The starting design is a 70-residue helical minibinder set against a Toprim domain-containing protein from a Candidatus Bathyarchaeota archaeon. Every structure and binding outcome here is computed, and none has been measured.

Target: MSTRLQDKKEKLTNLLELLAEESKSGIPIVVEGKKDIKTLRRLGIKGIIITAKTEGKSFLNVISEIKKIKSSNTILLLDFDKRGKQSTRYLQKNLEYHKIKCNLTYWKKLMALTSKEIQFIESLDVYLFNLNNKISKNNFII

Starting binder: SSELAEAERLFDDFFDDFDALMEDYYDDDDDDDDDDDEADDRLDNIFDNFFDYLDRNYPGYFDDLPRLLR

This is the structural model for those sequences.
Amino acid sequence: MSTRLQDKKEKLTNLLELLAEESKSGIPIVVEGKKDIKTLRRLGIKGIIITAKTEGKSFLNVISEIKKIKSSNTILLLDFDKRGKQSTRYLQKNLEYHKIKCNLTYWKKLMALTSKEIQFIESLDVYLFNLNNKISKNNFII
Amino acid sequence: SSELAEAERLFDDFFDDFDALMEDYYDDDDDDDDDDDEADDRLDNIFDNFFDYLDRNYPGYFDDLPRLLR
Repeated sequence: MSTRLQDKKEKLTNLLELLAEESKSGIPIVVEGKKDIKTLRRLGIKGIIITAKTEGKSFLNVISEIKKIKSSNTILLLDFDKRGKQSTRYLQKNLEYHKIKCNLTYWKKLMALTSKEIQFIESLDVYLFNLNNKISKNNFII
Repeated sequence: SSELAEAERLFDDFFDDFDALMEDYYDDDDDDDDDDDEADDRLDNIFDNFFDYLDRNYPGYFDDLPRLLR
């Protein structure tokens, strides 16, 4: 049990560090909404983040924003609920039609590690905090 | 449609089973780096095969985002 929680924490932390490096290198991240930006900033992600579901914004606006920064690739990091899963495939197909390579690696791995317990990117920082607390309790020294 | 309803059922079934599938996938308890790469490749294959299957057999399921979100 504690080894499994430690292994999950390590995989999550390494994944988020790699994501932060890609973001620092200038690769934009597409998220669902503004609360997801806030959560990713708390997790140390500092590069360009684009929202897919802002009022008045169309999918063509997402394409335009990526092209404006002269990027030919993006990281998709939408939510893990049914709407987020459907939107991820929709966006992937349409972005790739417009010659933008989509990296789903972080979305897939985060979902595999967390979707049993969370469905939203905006919950990721609290999830990690709670995971650390569970590990600390299991490692408590008398 | 019955085809759209079938695609939606397959989509729901895949992701309802996903947590159980991923629990075994990352619970192989192998700490070798090579095994993690193999696990990552299997994860990618599972997603790609399923999405490609839906696109081939149920074209249009992923093409109308507003309708899917209603």

The binder lies across a largely helical surface rich in lysine and arginine. Its first helix rests Phe11, Phe15 and Phe18 along the target's Lys82, Lys85, Met111 and Ala112. The second sets Phe47 against target Trp107, and the third reaches target Gln86 and Tyr90. Acidic binder residues form salt bridges around these contacts.

Each round is compared with the baseline, the best design so far, and its mutations carry forward only if they improve on it.

## Round 1: M22L

Binder Met22, in helix 1, touches target Ala112. With M22L, the binder is expected to bind less tightly. Leucine keeps that contact, but binder Phe18 loses it, and binder Asp19 loses its hydrogen bond to target Ser115. The branched side chain may unsettle its neighbours.

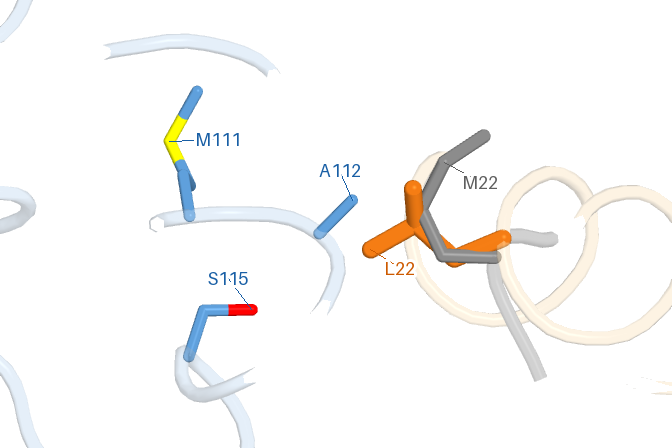
M22L near target Met111, Ala112 and Ser115, with the old side chain gray, the new one orange and target residues blue. Only one of the repeated predictions is pictured each time, with dashes for its possible hydrogen bonds; only those that persist from model to model count as bonds in the text.

## Round 2: F15E and D19K

In helix 1, Phe15 lies against target Lys85 and Met111, while Asp19 meets target Ser115 and Lys116. As modelled, this variant may well bind about as tightly as the baseline. Glu15 forms a salt bridge with target Lys85, against which binder Phe14 and Phe47 now settle, and Lys19 only grazes target Gln119. The gains plausibly offset the lost contacts.

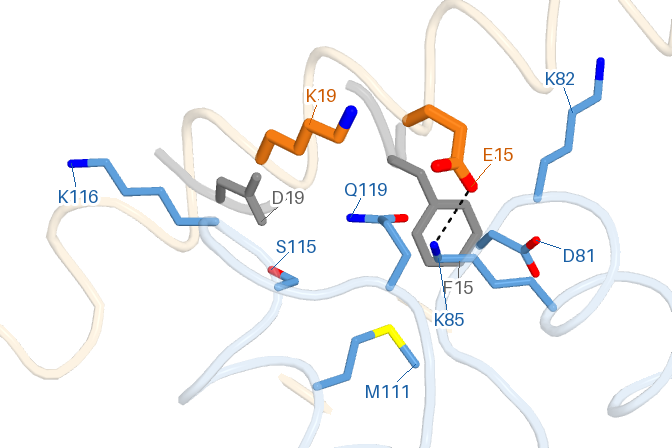
F15E and D19K with target Lys82, Lys85, Met111, Ser115, Lys116 and Gln119.

## Round 3: F47Y and L65Q

Phe47 in helix 2 contacts target Trp107, Lys108 and Met111; Leu65 in helix 3 contacts target Tyr90. The pair is predicted to weaken binding greatly. Tyr47 trades target Met111 for Leu104, Gln65 hydrogen-bonds to target Tyr90, and binder Phe18 loses its contacts. Adding polar groups to hydrophobic contacts may be costly, but neither mutation can be singled out.

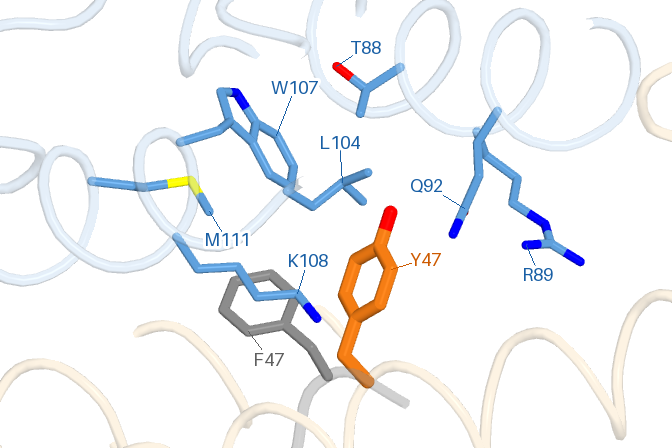
F47Y among target Leu104, Trp107, Lys108 and Met111.

## Round 4: E8W

Glu8, early in helix 1, forms a salt bridge with target Lys82. The predicted change for E8W is a decrease in binding. Tryptophan lies against target Gln86 instead, and distant salt bridges to target Lys108 and Lys116 also disappear. The ring apparently cannot make up for the lost charge pairs.

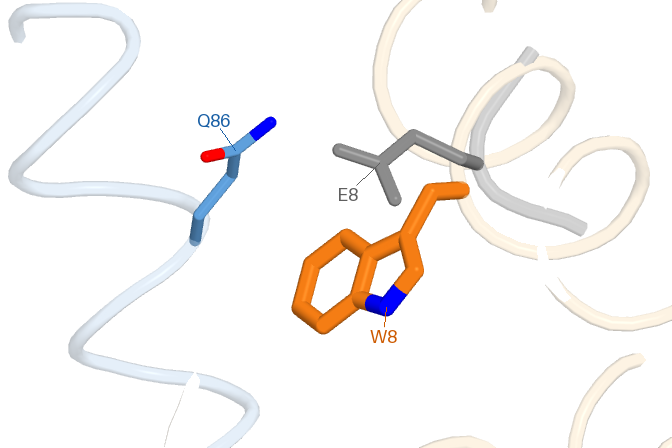
E8W by target Gln86, with the old binder laid onto the new pose.

## Round 5: F18H

Phe18, in helix 1, covers target Met111 and Ala112. Relative to the baseline, F18H makes the modelled interaction much weaker. No reliable binding pose emerges. I suspect the smaller, more polar imidazole is a poor cover for this hydrophobic patch.

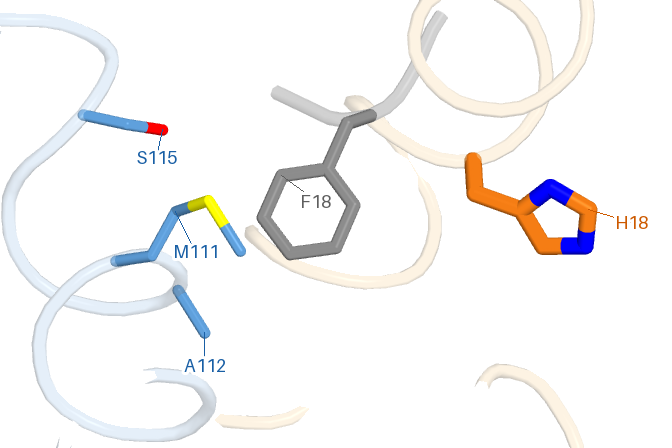
F18H near target Met111, Ala112 and Ser115.

## Round 6: F15L

Binder Phe15 spans target Lys85 and Met111. I'd call F15L a heavy loss for predicted binding. The binder cannot be placed with confidence. Leucine perhaps offers neither the ring's broad surface nor the polar pairing that glutamate found with target Lys85.

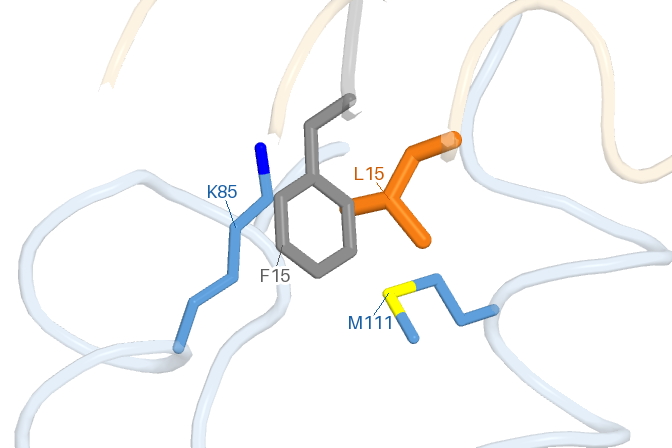
F15L beside target Lys85 and Met111.

## Round 7: D64E

Asp64, in helix 3, has no persistent contact with the target. With D64E, binding is expected to be weaker. The longer side chain just brushes target Tyr90, which does little to explain the decline.

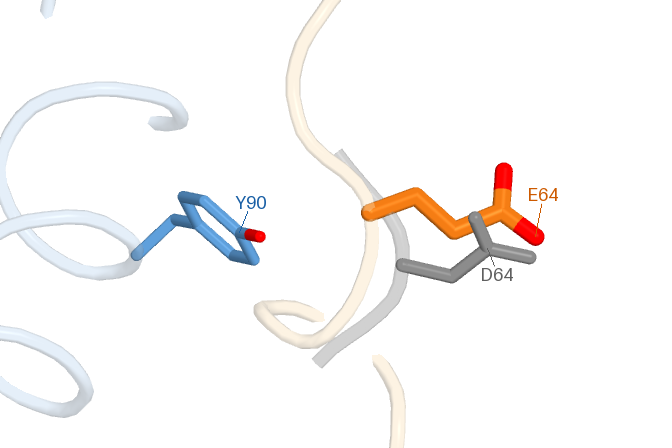
D64E near target Tyr90.

## Round 8: D64E and L69Q

Here D64E, at that same noncontacting position, is joined by a mutation of Leu69, which grazes target Arg83 and Ser87 from helix 3. This variant is predicted to bind far less tightly than the baseline. Its pose is unresolved. Since D64E alone costs less, glutamine probably adds damage, perhaps by removing hydrophobic surface at the helix end.

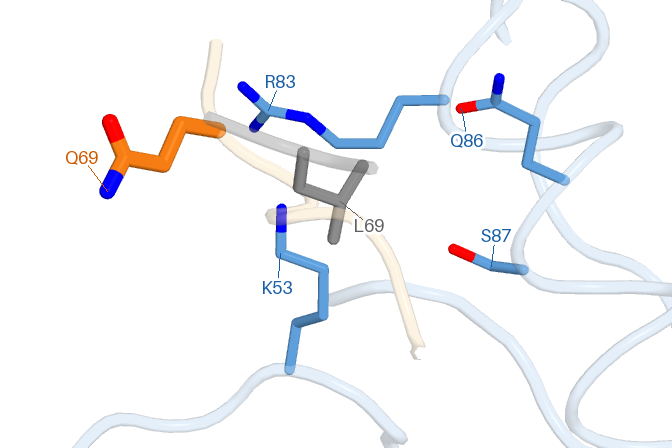
L69Q near target Lys53, Arg83, Gln86 and Ser87, with the variant laid onto the earlier design's pose.

## Round 9: F15N and L65I

Binder Phe15 touches target Lys85 and Met111, and binder Leu65 touches target Tyr90. The pair is predicted to leave binding about unchanged. Asn15 hydrogen-bonds to target Lys85 and binder Phe14 moves against that lysine, while Ile65 loses steady contact. As in round 2, polar pairing may compensate for the ring, though both cases involve a second mutation.

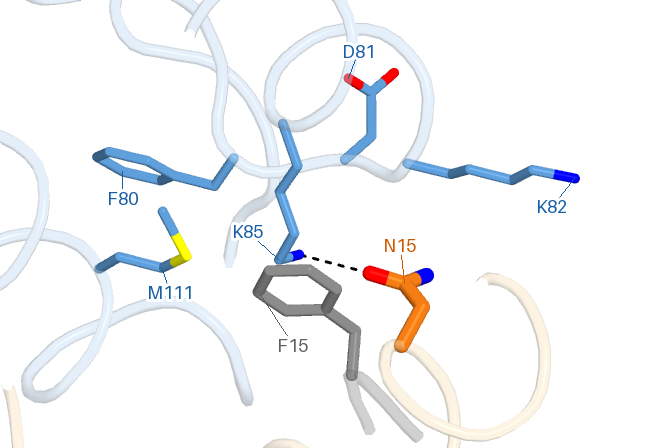
F15N with target Lys82, Lys85 and Met111.

## Round 10: D12E

Asp12, in helix 1, pairs with target Lys82. For D12E, the predicted change in binding is downward. The salt bridge survives, so the contacts offer no explanation, although glutamate's extra length could make its geometry less comfortable.

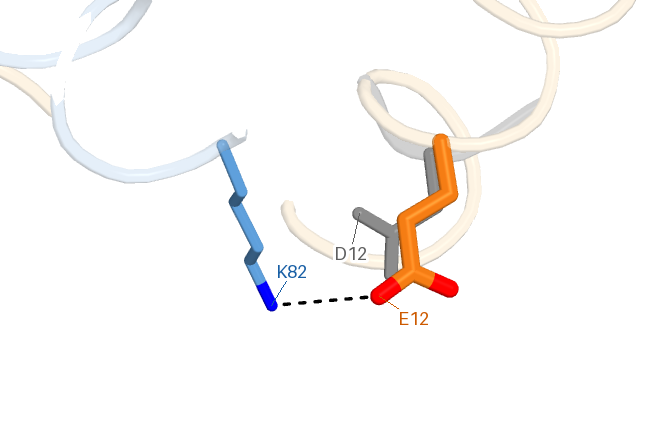
D12E beside target Lys82.

## Round 11: L69Y

Binder Leu69 sits lightly against target Arg83 and Ser87. Compared with the baseline, L69Y makes the computed interaction far weaker. Tyrosine reaches target Lys53 instead. Taken with round 8, this suggests that the spot prefers a modest aliphatic side chain to a polar or bulky one.

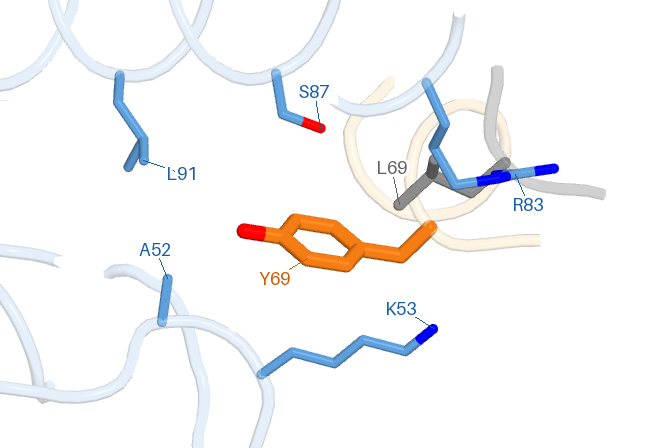
L69Y near target Lys53, Arg83 and Ser87, with the old binder laid onto the new pose.

## Round 12: F11V

Phe11, in helix 1, nestles among target Lys82, Lys85 and Gln86. I'd call F11V a major setback for predicted binding. There is no dependable pose. Valine is probably too short to cover the aliphatic stems of those side chains, and it is a poorer helix former.

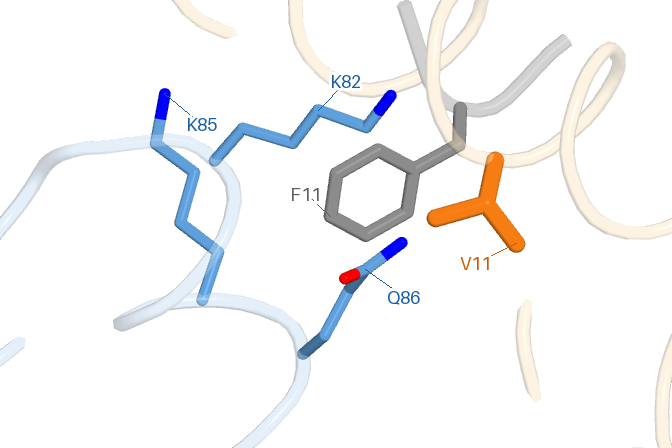
F11V with target Lys82, Lys85 and Gln86.

## Round 13: F11Y and D19N

Binder Phe11 occupies that same niche, while binder Asp19 hydrogen-bonds to target Ser115 and touches Lys116. With both mutations, the binder is expected to bind much less tightly. Its placement is again uncertain. The added hydroxyl may not fit, or the lost charge may matter; this pair cannot separate the two.

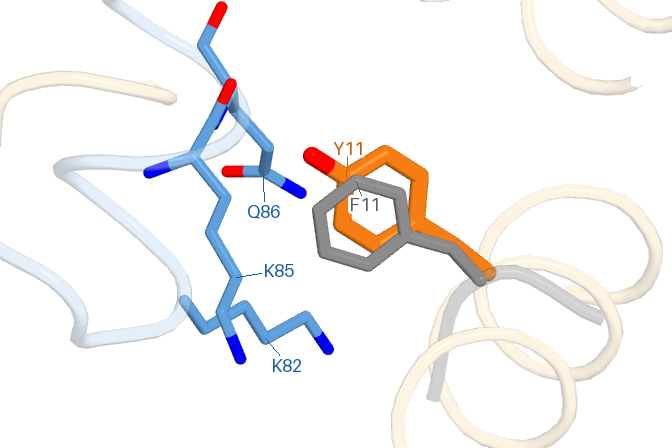
F11Y with target Lys82, Lys85 and Gln86.

## Round 14: E23R and D28G

Glu23, in helix 1, forms a salt bridge with target Lys116; Asp28, in the following loop, has no steady target contact. This variant is predicted to bind more tightly than the baseline, and it becomes the new baseline.

The pose shifts. Arg23 lies against target Ala112 and Lys116, despite the like charge, and Gly28 grazes target Lys11. Binder Phe15 gains target Trp107, Phe18 moves from target Met111 and Ala112 to Lys108, and Asp19 exchanges target Ser115 for a salt bridge with Lys85. Arginine's long stem and glycine's flexibility could both help reseat the helix, so the credit belongs to the pair.

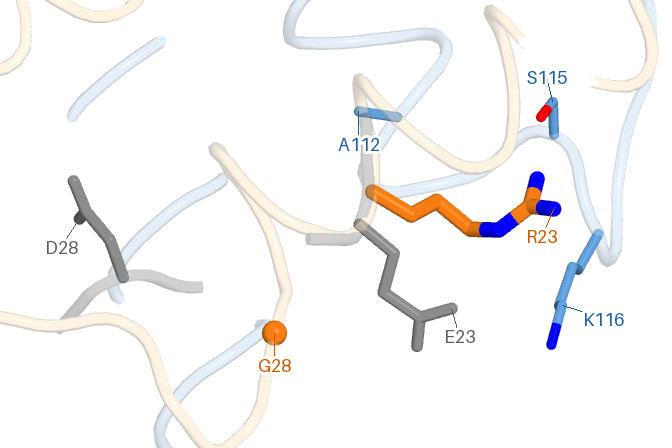
E23R and D28G with target Ala112, Ser115 and Lys116, the old binder laid onto the new pose.

## Round 15: F18Y

Binder Phe18 now rests against target Lys108. F18Y is predicted to weaken binding sharply. Tyrosine hardly reaches that lysine, binder Tyr26 loses it, and binder Asp36 loses a salt bridge to target Lys109. As with histidine in the earlier pose, a more polar ring seems unwelcome here.

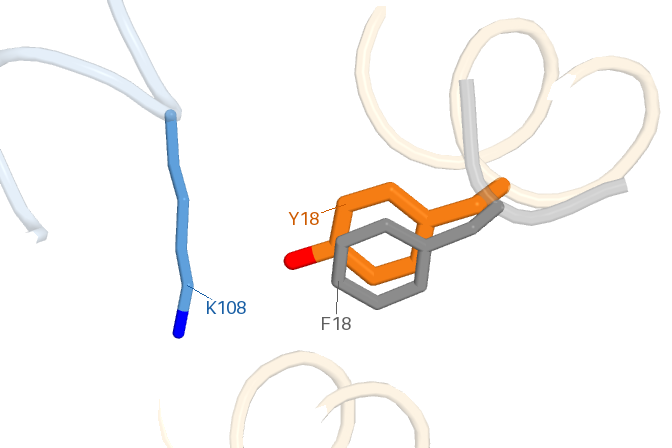
F18Y beside target Lys108.

## Round 16: D19Y

Binder Asp19 now pairs with target Lys85. The predicted change for D19Y is a large drop in binding. Tyrosine hydrogen-bonds to that lysine and touches target Met111 and Ser115, but contacts with target Gln86, Lys108 and Lys109 are lost elsewhere. Lysine was tolerated here in round 2, alongside F15E and before the shift, so bulk may matter as much as the lost charge.

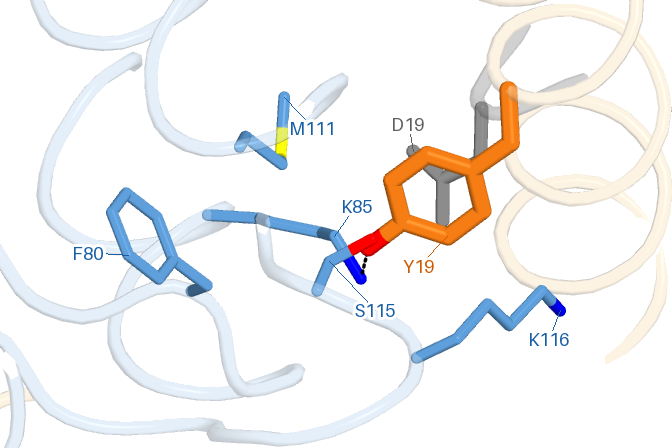
D19Y among target Lys85, Met111, Ser115 and Lys116.

## Round 17: D30S

Asp30, in the binder's acidic loop, makes no lasting target contact. Relative to the baseline, D30S leaves the modelled interaction neither clearly stronger nor weaker. Serine also stays clear of the target, which probably explains the tolerance, though binder Asp36 loses its salt bridge to target Lys109.

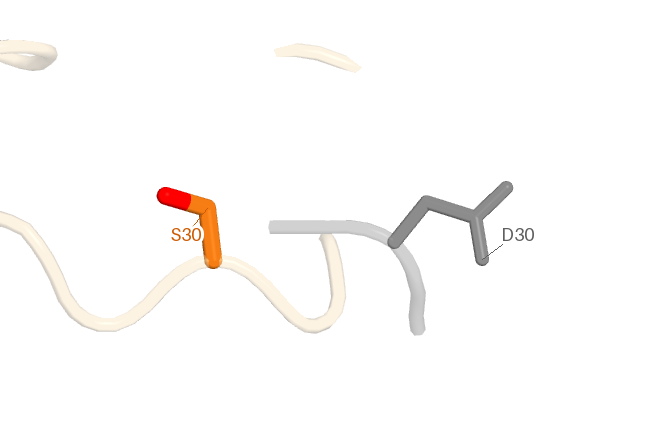
D30S, with the old binder laid onto the new pose and no target residue close enough to draw.

## Round 18: F15W

Binder Phe15 now contacts target Lys85 and Trp107. I'd call F15W a win for predicted binding, and it carries forward. Tryptophan keeps both contacts and adds target Met111. The larger ring probably covers hydrophobic surface that phenylalanine cannot reach in the shifted pose.

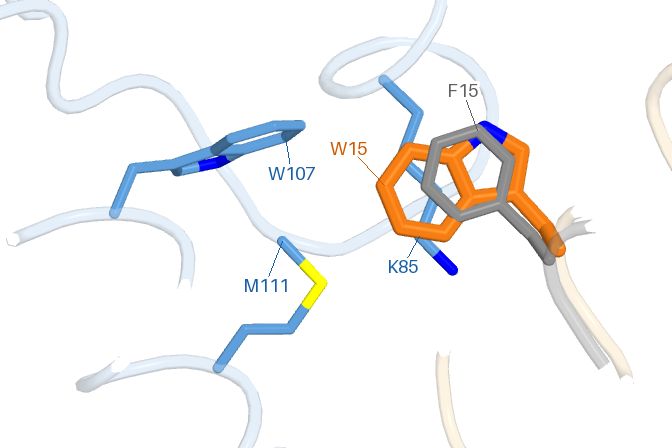
F15W against target Lys85, Trp107 and Met111.

## The resulting design

The best design combines F15W, E23R and D28G. It has a confidently modelled interface and is predicted to bind far better than the start.

Final binder: SSELAEAERLFDDFWDDFDALMRDYYDGDDDDDDDDDEADDRLDNIFDNFFDYLDRNYPGYFDDLPRLLR

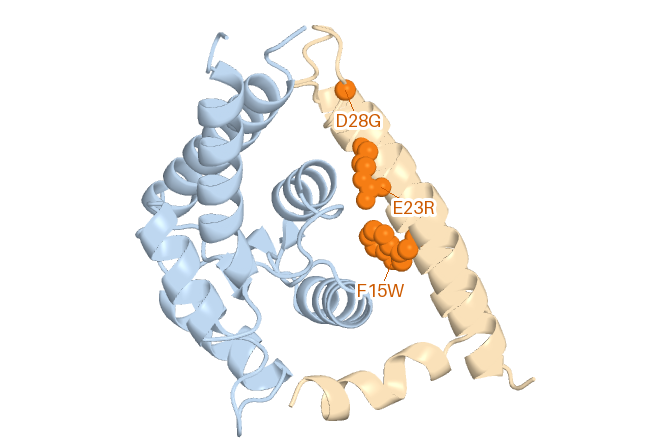
The whole final complex, with the target pale blue, the binder pale orange and side chains that differ from the start as orange spheres.

The predictions favor an aromatic core bordered by acids. On the binder, that means phenylalanine at 11 against target Lys82, Lys85 and Gln86, phenylalanine at 18 against target Lys108, and tryptophan at 15 spanning target Lys85, Trp107 and Met111. Polar residues at 15 only break even, and only paired mutations test them. Binder Phe47, Leu65 and Leu69 are worth retaining, though only position 69 is tested alone.

Around this core, the models favor binder Glu8 and Asp12 for target Lys82, and Asp19 for target Lys85. Binder Asp40, Asp44, Asp52 and Asp55 bridge to the target's Lys109, Lys108, Arg89 and Lys93, but remain untested. Not every acid is needed: Arg23 and Gly28 are favored together, and loop position 30 accepts serine.

The predictions argue against shrinking the ring at binder position 11, putting leucine at 15, making 18 more polar, or placing bulky aromatics at 8, 19 or 69. Even conservative swaps at 12, 22 and 64 are expected to cost affinity, so matching this surface appears to depend on side-chain shape as well as charge.